Scientist: The target is a DUF7352 domain-containing protein from Listeriaceae, possibly just one domain of it.

Target sequence: MNWKIYKYELEIKDSQTIDVPAESVVLSIKNQHEKPVLYVLSDLDCERKGYIRIECRGTGHPCTGTEPFEIVETVLLDDGNLVFHFFTHRMPIPYRQSIS

Starting nanobody, numbered sequentially rather than by an antibody scheme: QVQLVETGGGSVQAGDSLTLSCAASERIDSFYVMGWYRQVPGKEREPVAALIIRLNRTNYADSVEGRFTISRDNAKNTMYLRMSSLKPEDTAVYYCAAISVTEEMTLLRYWGQGTQVTVSS

This is the structural model for those sequences.
Amino acid sequence: MNWKIYKYELEIKDSQTIDVPAESVVLSIKNQHEKPVLYVLSDLDCERKGYIRIECRGTGHPCTGTEPFEIVETVLLDDGNLVFHFFTHRMPIPYRQSIS
Amino acid sequence: QVQLVETGGGSVQAGDSLTLSCAASERIDSFYVMGWYRQVPGKEREPVAALIIRLNRTNYADSVEGRFTISRDNAKNTMYLRMSSLKPEDTAVYYCAAISVTEEMTLLRYWGQGTQVTVSS
Repeated sequence: MNWKIYKYELEIKDSQTIDVPAESVVLSIKNQHEKPVLYVLSDLDCERKGYIRIECRGTGHPCTGTEPFEIVETVLLDDGNLVFHFFTHRMPIPYRQSIS
Repeated sequence: QVQLVETGGGSVQAGDSLTLSCAASERIDSFYVMGWYRQVPGKEREPVAALIIRLNRTNYADSVEGRFTISRDNAKNTMYLRMSSLKPEDTAVYYCAAISVTEEMTLLRYWGQGTQVTVSS
């Protein structure tokens, strides 16, 4: 098991997905240099892949398709003039199903 | 500085059971991952079992699945490895390890000093 943290720049849009190893844990979404960044802890020994679904809404906009997400992170941009709420789950959805 | 201390190692016969403990100087639920590794002299350290704390999920090496169980007691800040049906090939130094993540998204990895497990045929 070889765990490392990766970061992924996010777009400001209603929905997006990020491809990651299936053995991953979403850590947070933070502002880095005026960009929303997703931080993920991944096991690099895992060759199976999955994806993280991320929803984004501005303050006061309808929150359709955002529940029941496990993680909500608010990112302040443009010196706090822009406020975005990101919604995601703690673990990725695997691309392939394992028979268990 | 996080400290991990393994206890419970010893010498046993094949087929016996043994439980290892890993006492942490910090709360277990502050870590993202905890686990057990083992090392035979002259070989690389290999993973045995992992507890993905934030997902409440366990993983095992193929060689120990069905025989070993990883667990935790948050009140005692302790992780356990219950080893059943021990074999001579389980003889190794067993290490506990932990992964935490800072607010700055820096990964920190901690190791214990290890405890010897010896299984005689």

Where is the site?

Colleague: Mostly on the target's strands, with hydrophobic W3, I5, V25, L27 and L41, and on loops carrying M1, E23, R48, R90 and M91. Every structure and binding outcome here is a computational prediction, not a measurement.

Scientist: The first step is R57H in the binder's CDR2. What happens?

Colleague: It is predicted to leave binding about the same. Arginine forms a salt bridge with target E23 but sits near the positive target R48. Histidine hydrogen-bonds to E23 and lies against target M91, perhaps an even trade. The start remains our working design.

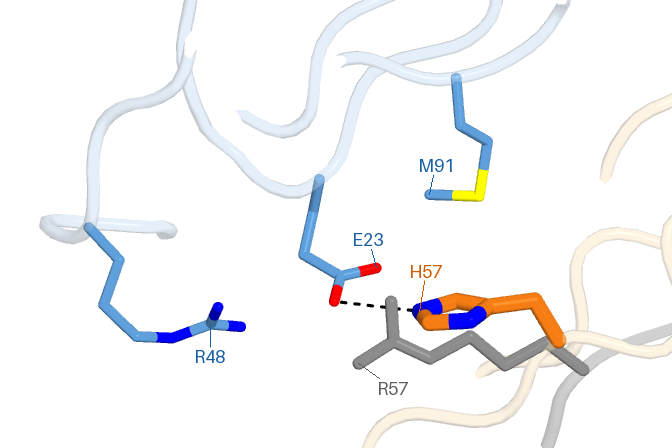
R57H near target E23, R48 and M91, with the old side chain gray, the new one orange and target residues blue. The close-ups each come from a single predicted structure, whose polar contacts are dashed; a bond that most other predictions lack is treated as absent in the text.

Scientist: What about I28T/R109E, in CDR1 and CDR3?

Colleague: The pair is predicted to strengthen binding and is kept. Position 28 has no steady target contact either way. R109 only grazes target W3, whereas E109 rests against target M1, which shifts from binder P47 and A50 to A97, I99 and W111. This step alone cannot divide the credit.

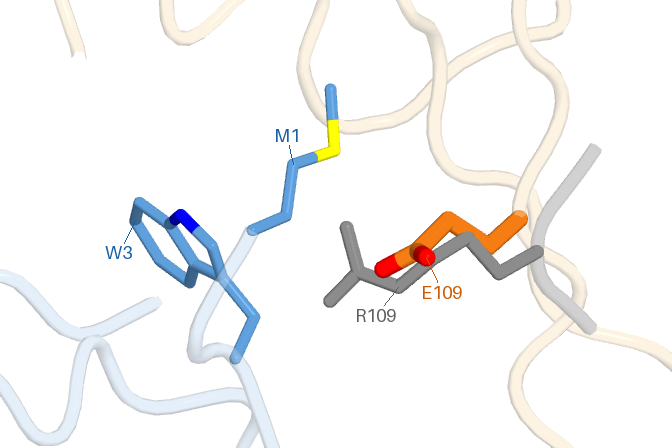
R109E with target M1 and W3.

Scientist: And T106E in CDR3?

Colleague: It is predicted to be tolerated without benefit, so threonine stays. Either side chain scarcely reaches target I5, which may be why the charge matters little.

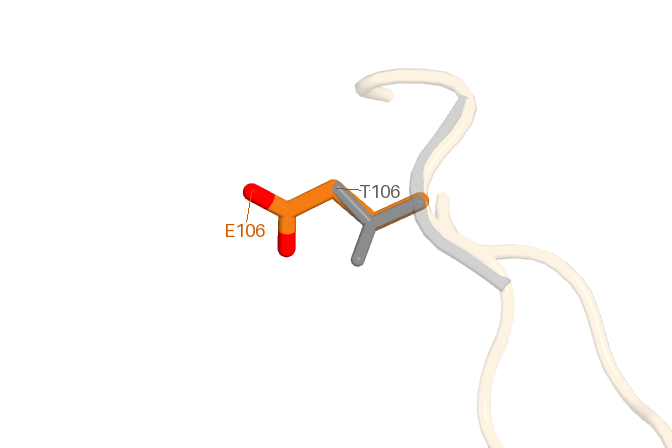
T106E, with no target residue close enough to draw.

Scientist: How does L55G in CDR2 fare?

Colleague: It outperforms the working design in silico and is adopted. Leucine's contacts with target V25, R90 and M91 disappear, but binder R54 and R57 now hydrogen-bond to the backbone of target V26 and S24, respectively. Both escape nearby positive charges, though R57 loses its salt bridge. Removing bulk may let the loop settle better.

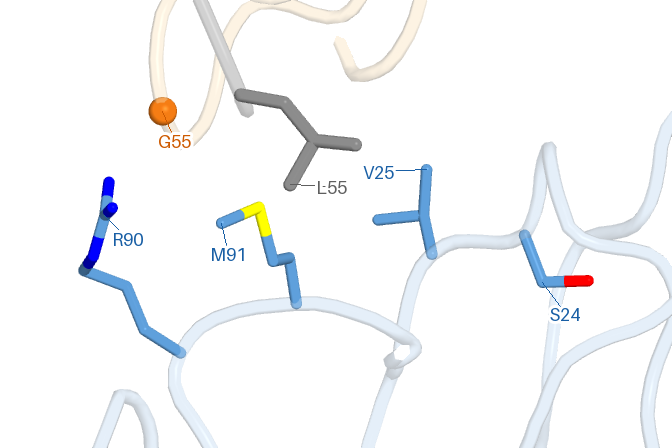
L55G with target S24, V25, R90 and M91.

Scientist: What does A98N do in CDR3?

Colleague: It is predicted to weaken binding and is dropped. Both residues only brush target M1, but those backbone hydrogen bonds vanish, as does binder E109's contact with M1. The larger, polar side chain may disturb the fit indirectly.

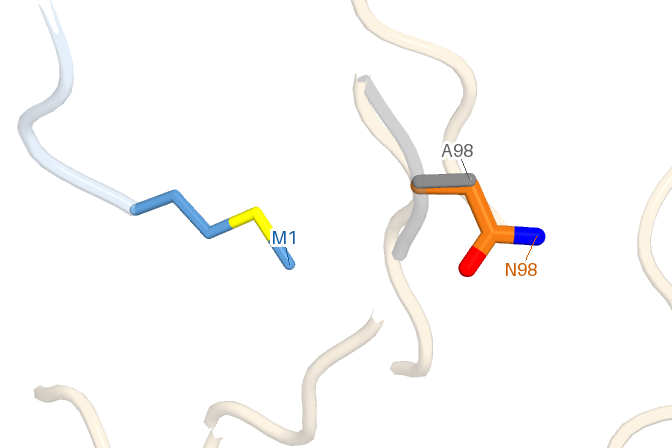
A98N beside target M1.

Scientist: And the reversal E109R?

Colleague: That version is expected to be a weaker binder, so E109 stays. Arginine again skims target W3, and target M1 loses binder A97, I99 and W111. With T28 unchanged, this shows that position 109 matters in its own right.

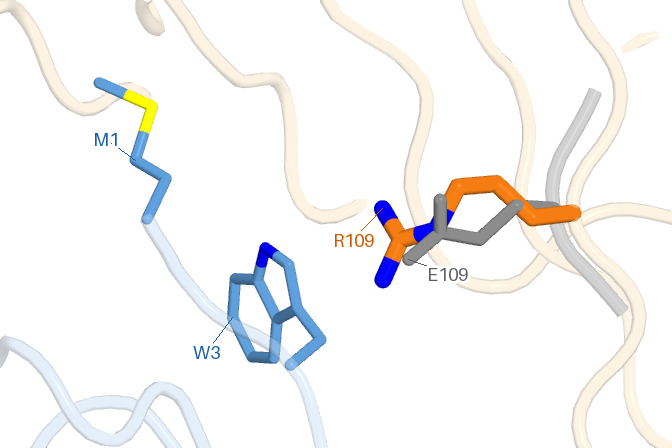
E109R with target M1 and W3.

Scientist: What about I52L/I99T, in CDR2 and CDR3?

Colleague: Together they are predicted to be severely damaging, and both isoleucines stay. L52 keeps target W3 and also reaches V25 and M91, while T99 keeps target M1 but loses W3. The backbone hydrogen bonds from binder R54 and R57 also go. Less hydrophobic cover on the tryptophan is a plausible cause, but neither substitution is tested alone.

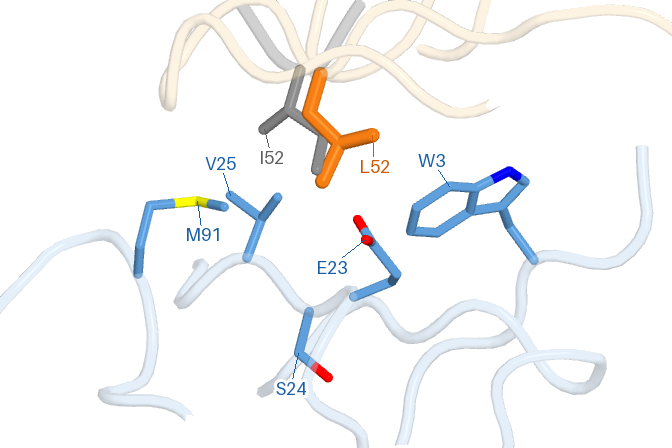
I52L among target W3, E23, S24, V25 and M91.

Scientist: How does R57H fare in the current working design?

Colleague: Now it is predicted to be advantageous, and it is kept. Arginine's hydrogen bond to the target S24 backbone gives way to histidine's with target E23. Contact with target M91 persists, and binder I52 joins in there. Unlike in the first step, arginine has no salt bridge to lose, which may explain the difference.

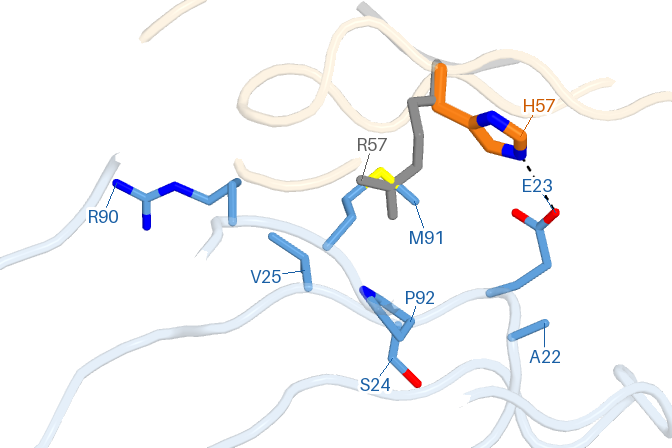
R57H with target E23, S24, M91 and their neighbors.

Scientist: And Y32E in CDR1?

Colleague: This variant is predicted to bind more tightly and becomes the working design. Tyrosine lies against target V25, L27 and L41, while glutamate retains L27 and L41. Binder M105 also loses target K30. These contacts don't explain the gain. Negative charge might suit a site with several basic residues, but no salt bridge appears.

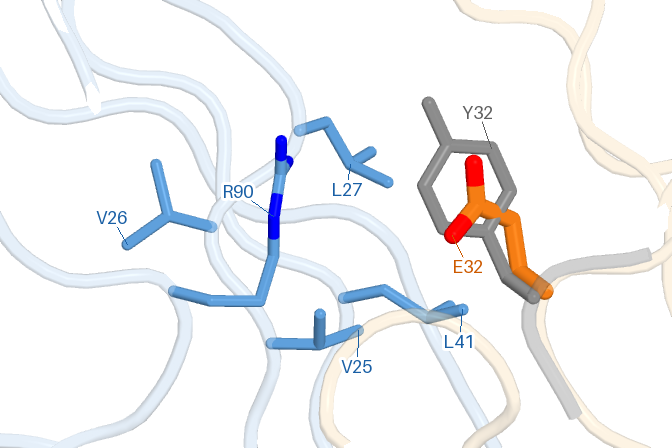
Y32E with target V25, V26, L27, L41 and R90.

Scientist: What does G55P do?

Colleague: Predicted binding is essentially unchanged, so glycine stays. Glycine hardly meets target R90 and M91, whereas proline sits against M91. Since rigid proline is tolerated, glycine's flexibility is probably not essential.

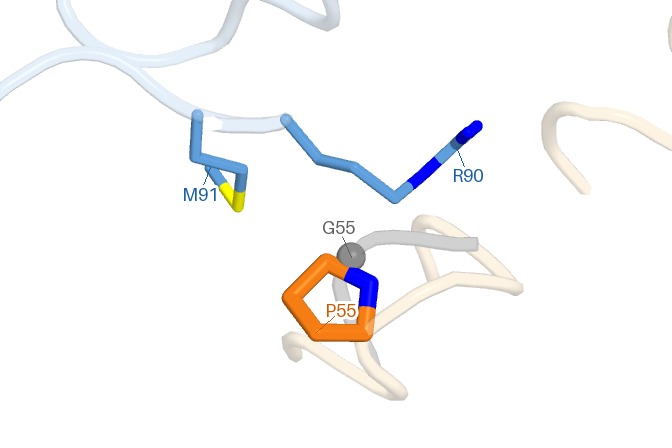
G55P beside target R90 and M91.

Scientist: And A98V?

Colleague: It ties with the working design in silico and is not kept. Valine, like alanine, makes only glancing contact with target M1. That suggests asparagine's trouble lies in polarity or shape more than size alone.

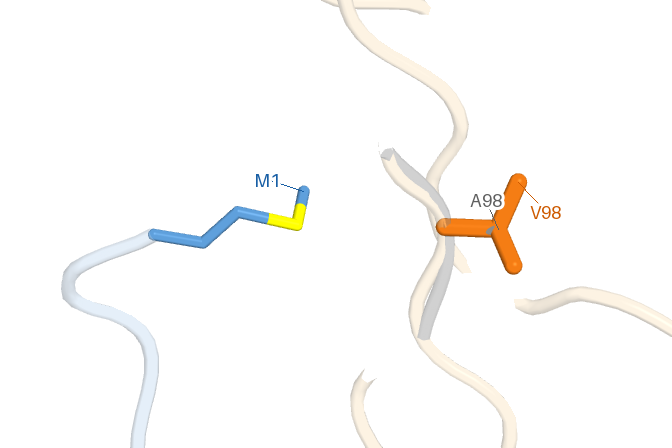
A98V beside target M1.

Scientist: What about going back with G55L?

Colleague: It underperforms in silico, and glycine stays. Leucine regains target R90 and M91, but binder I52 loses M91. Leucine may crowd out its neighbor in a way that glycine and compact proline do not.

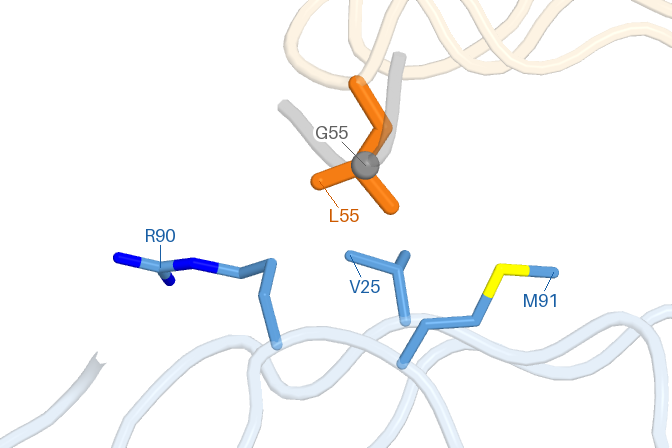
G55L with target V25, R90 and M91.

Scientist: How does V101R in CDR3 fare?

Colleague: It is predicted to weaken binding greatly and is rejected. Valine nestles against target I5 and L27. Arginine keeps L27 and hydrogen-bonds to its backbone but loses I5, while target M1 slips away from binder V33, A97 and I99. A long, charged side chain seems a poor fit for this hydrophobic patch.

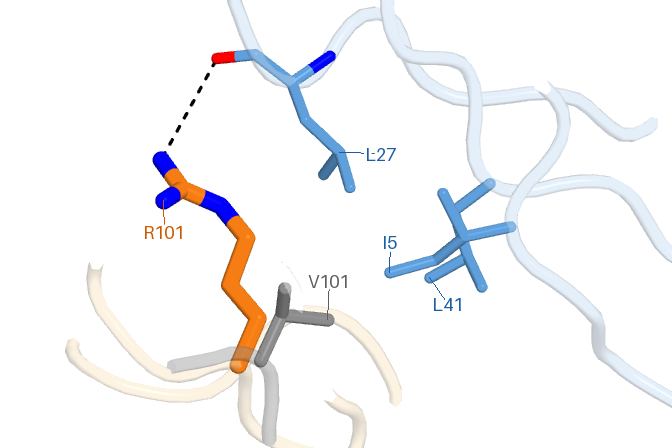
V101R with target I5, L27 and L41.

Scientist: And E109G?

Colleague: It is predicted to be tolerated, with no gain, so glutamate remains. Glycine gives up nearly all of glutamate's contact with target M1. The earlier benefit therefore seems to come from removing arginine more than from adding glutamate.

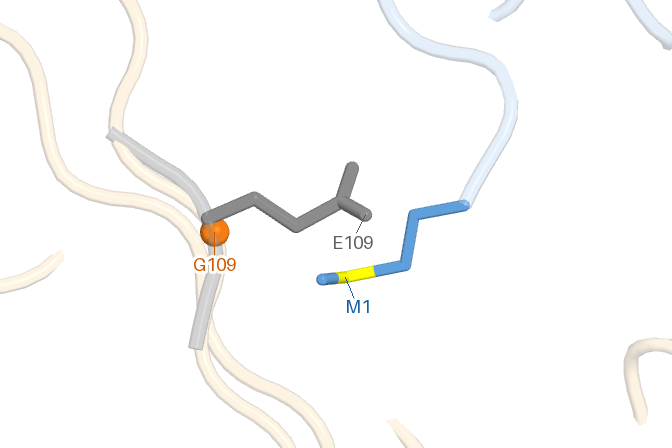
E109G beside target M1.

Scientist: What does G35F do in CDR1?

Colleague: The variant is predicted to bind more weakly and is set aside. Glycine hardly reaches target M1. Phenylalanine does, but binder V33, A97 and I99 lose it, as though the ring displaces the methionine.

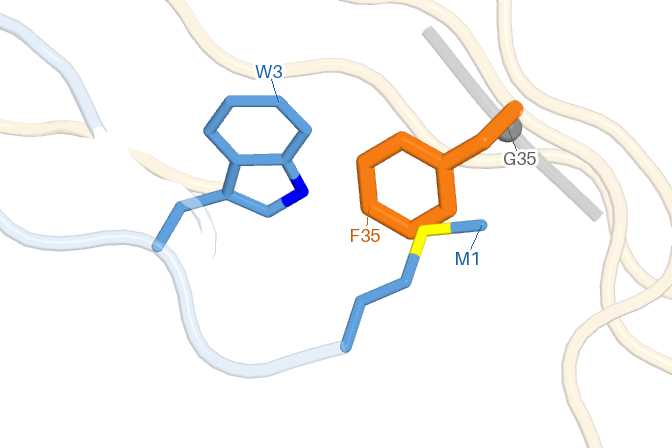
G35F with target M1 and W3.

Scientist: And G35D?

Colleague: It is also predicted to be damaging, so glycine stays. Aspartate adds a hydrogen bond to target W3, yet target M1 moves from binder V33, Y37 and A97 toward P47 and A50. That aromatic and acidic side chains both lose suggests this spot needs empty space.

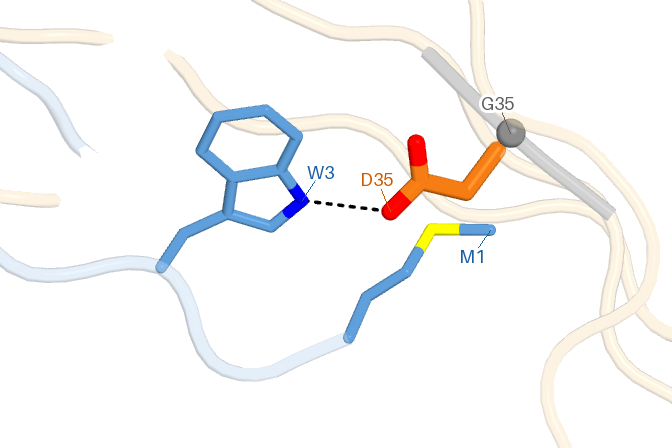
G35D with target M1 and W3.

Scientist: Which design is best overall?

Colleague: The one carrying I28T/Y32E/L55G/R57H/R109E. It is expected to be a far stronger binder than the start, and its interface is predicted with confidence.

Final sequence: QVQLVETGGGSVQAGDSLTLSCAASERTDSFEVMGWYRQVPGKEREPVAALIIRGNHTNYADSVEGRFTISRDNAKNTMYLRMSSLKPEDTAVYYCAAISVTEEMTLLEYWGQGTQVTVSS

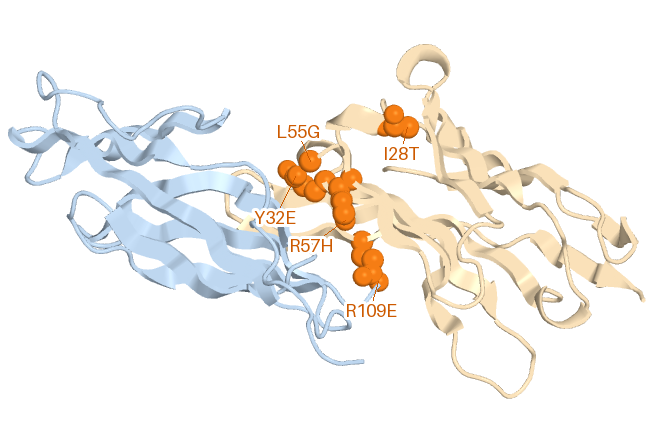
The final complex, with the target pale blue, the binder pale orange and side chains that differ from the start as orange spheres.

Scientist: So what does this target want from a binder?

Colleague: The predictions favor a largely hydrophobic interface. Binder V33, Y37, A97, I99 and W111 surround target M1, while V33, I52, I99 and L107 cover target W3. Binder V101, M105 and L107 carry nonpolar contact across the patch around target I5 and L27.

Around that core, they favor glutamate at binder position 32, glycine at 35, and glycine or proline at 55. With G55 in place, histidine at 57 suits target E23. Position 98 accepts alanine or valine, and 109 glutamate or glycine, while T28's own contribution is unknown.

They disfavor arginine at 101 or 109, leucine at 55, asparagine at 98, phenylalanine or aspartate at 35, and the I52L/I99T pair. A new contact seems worth little if it unsettles the packing around target M1.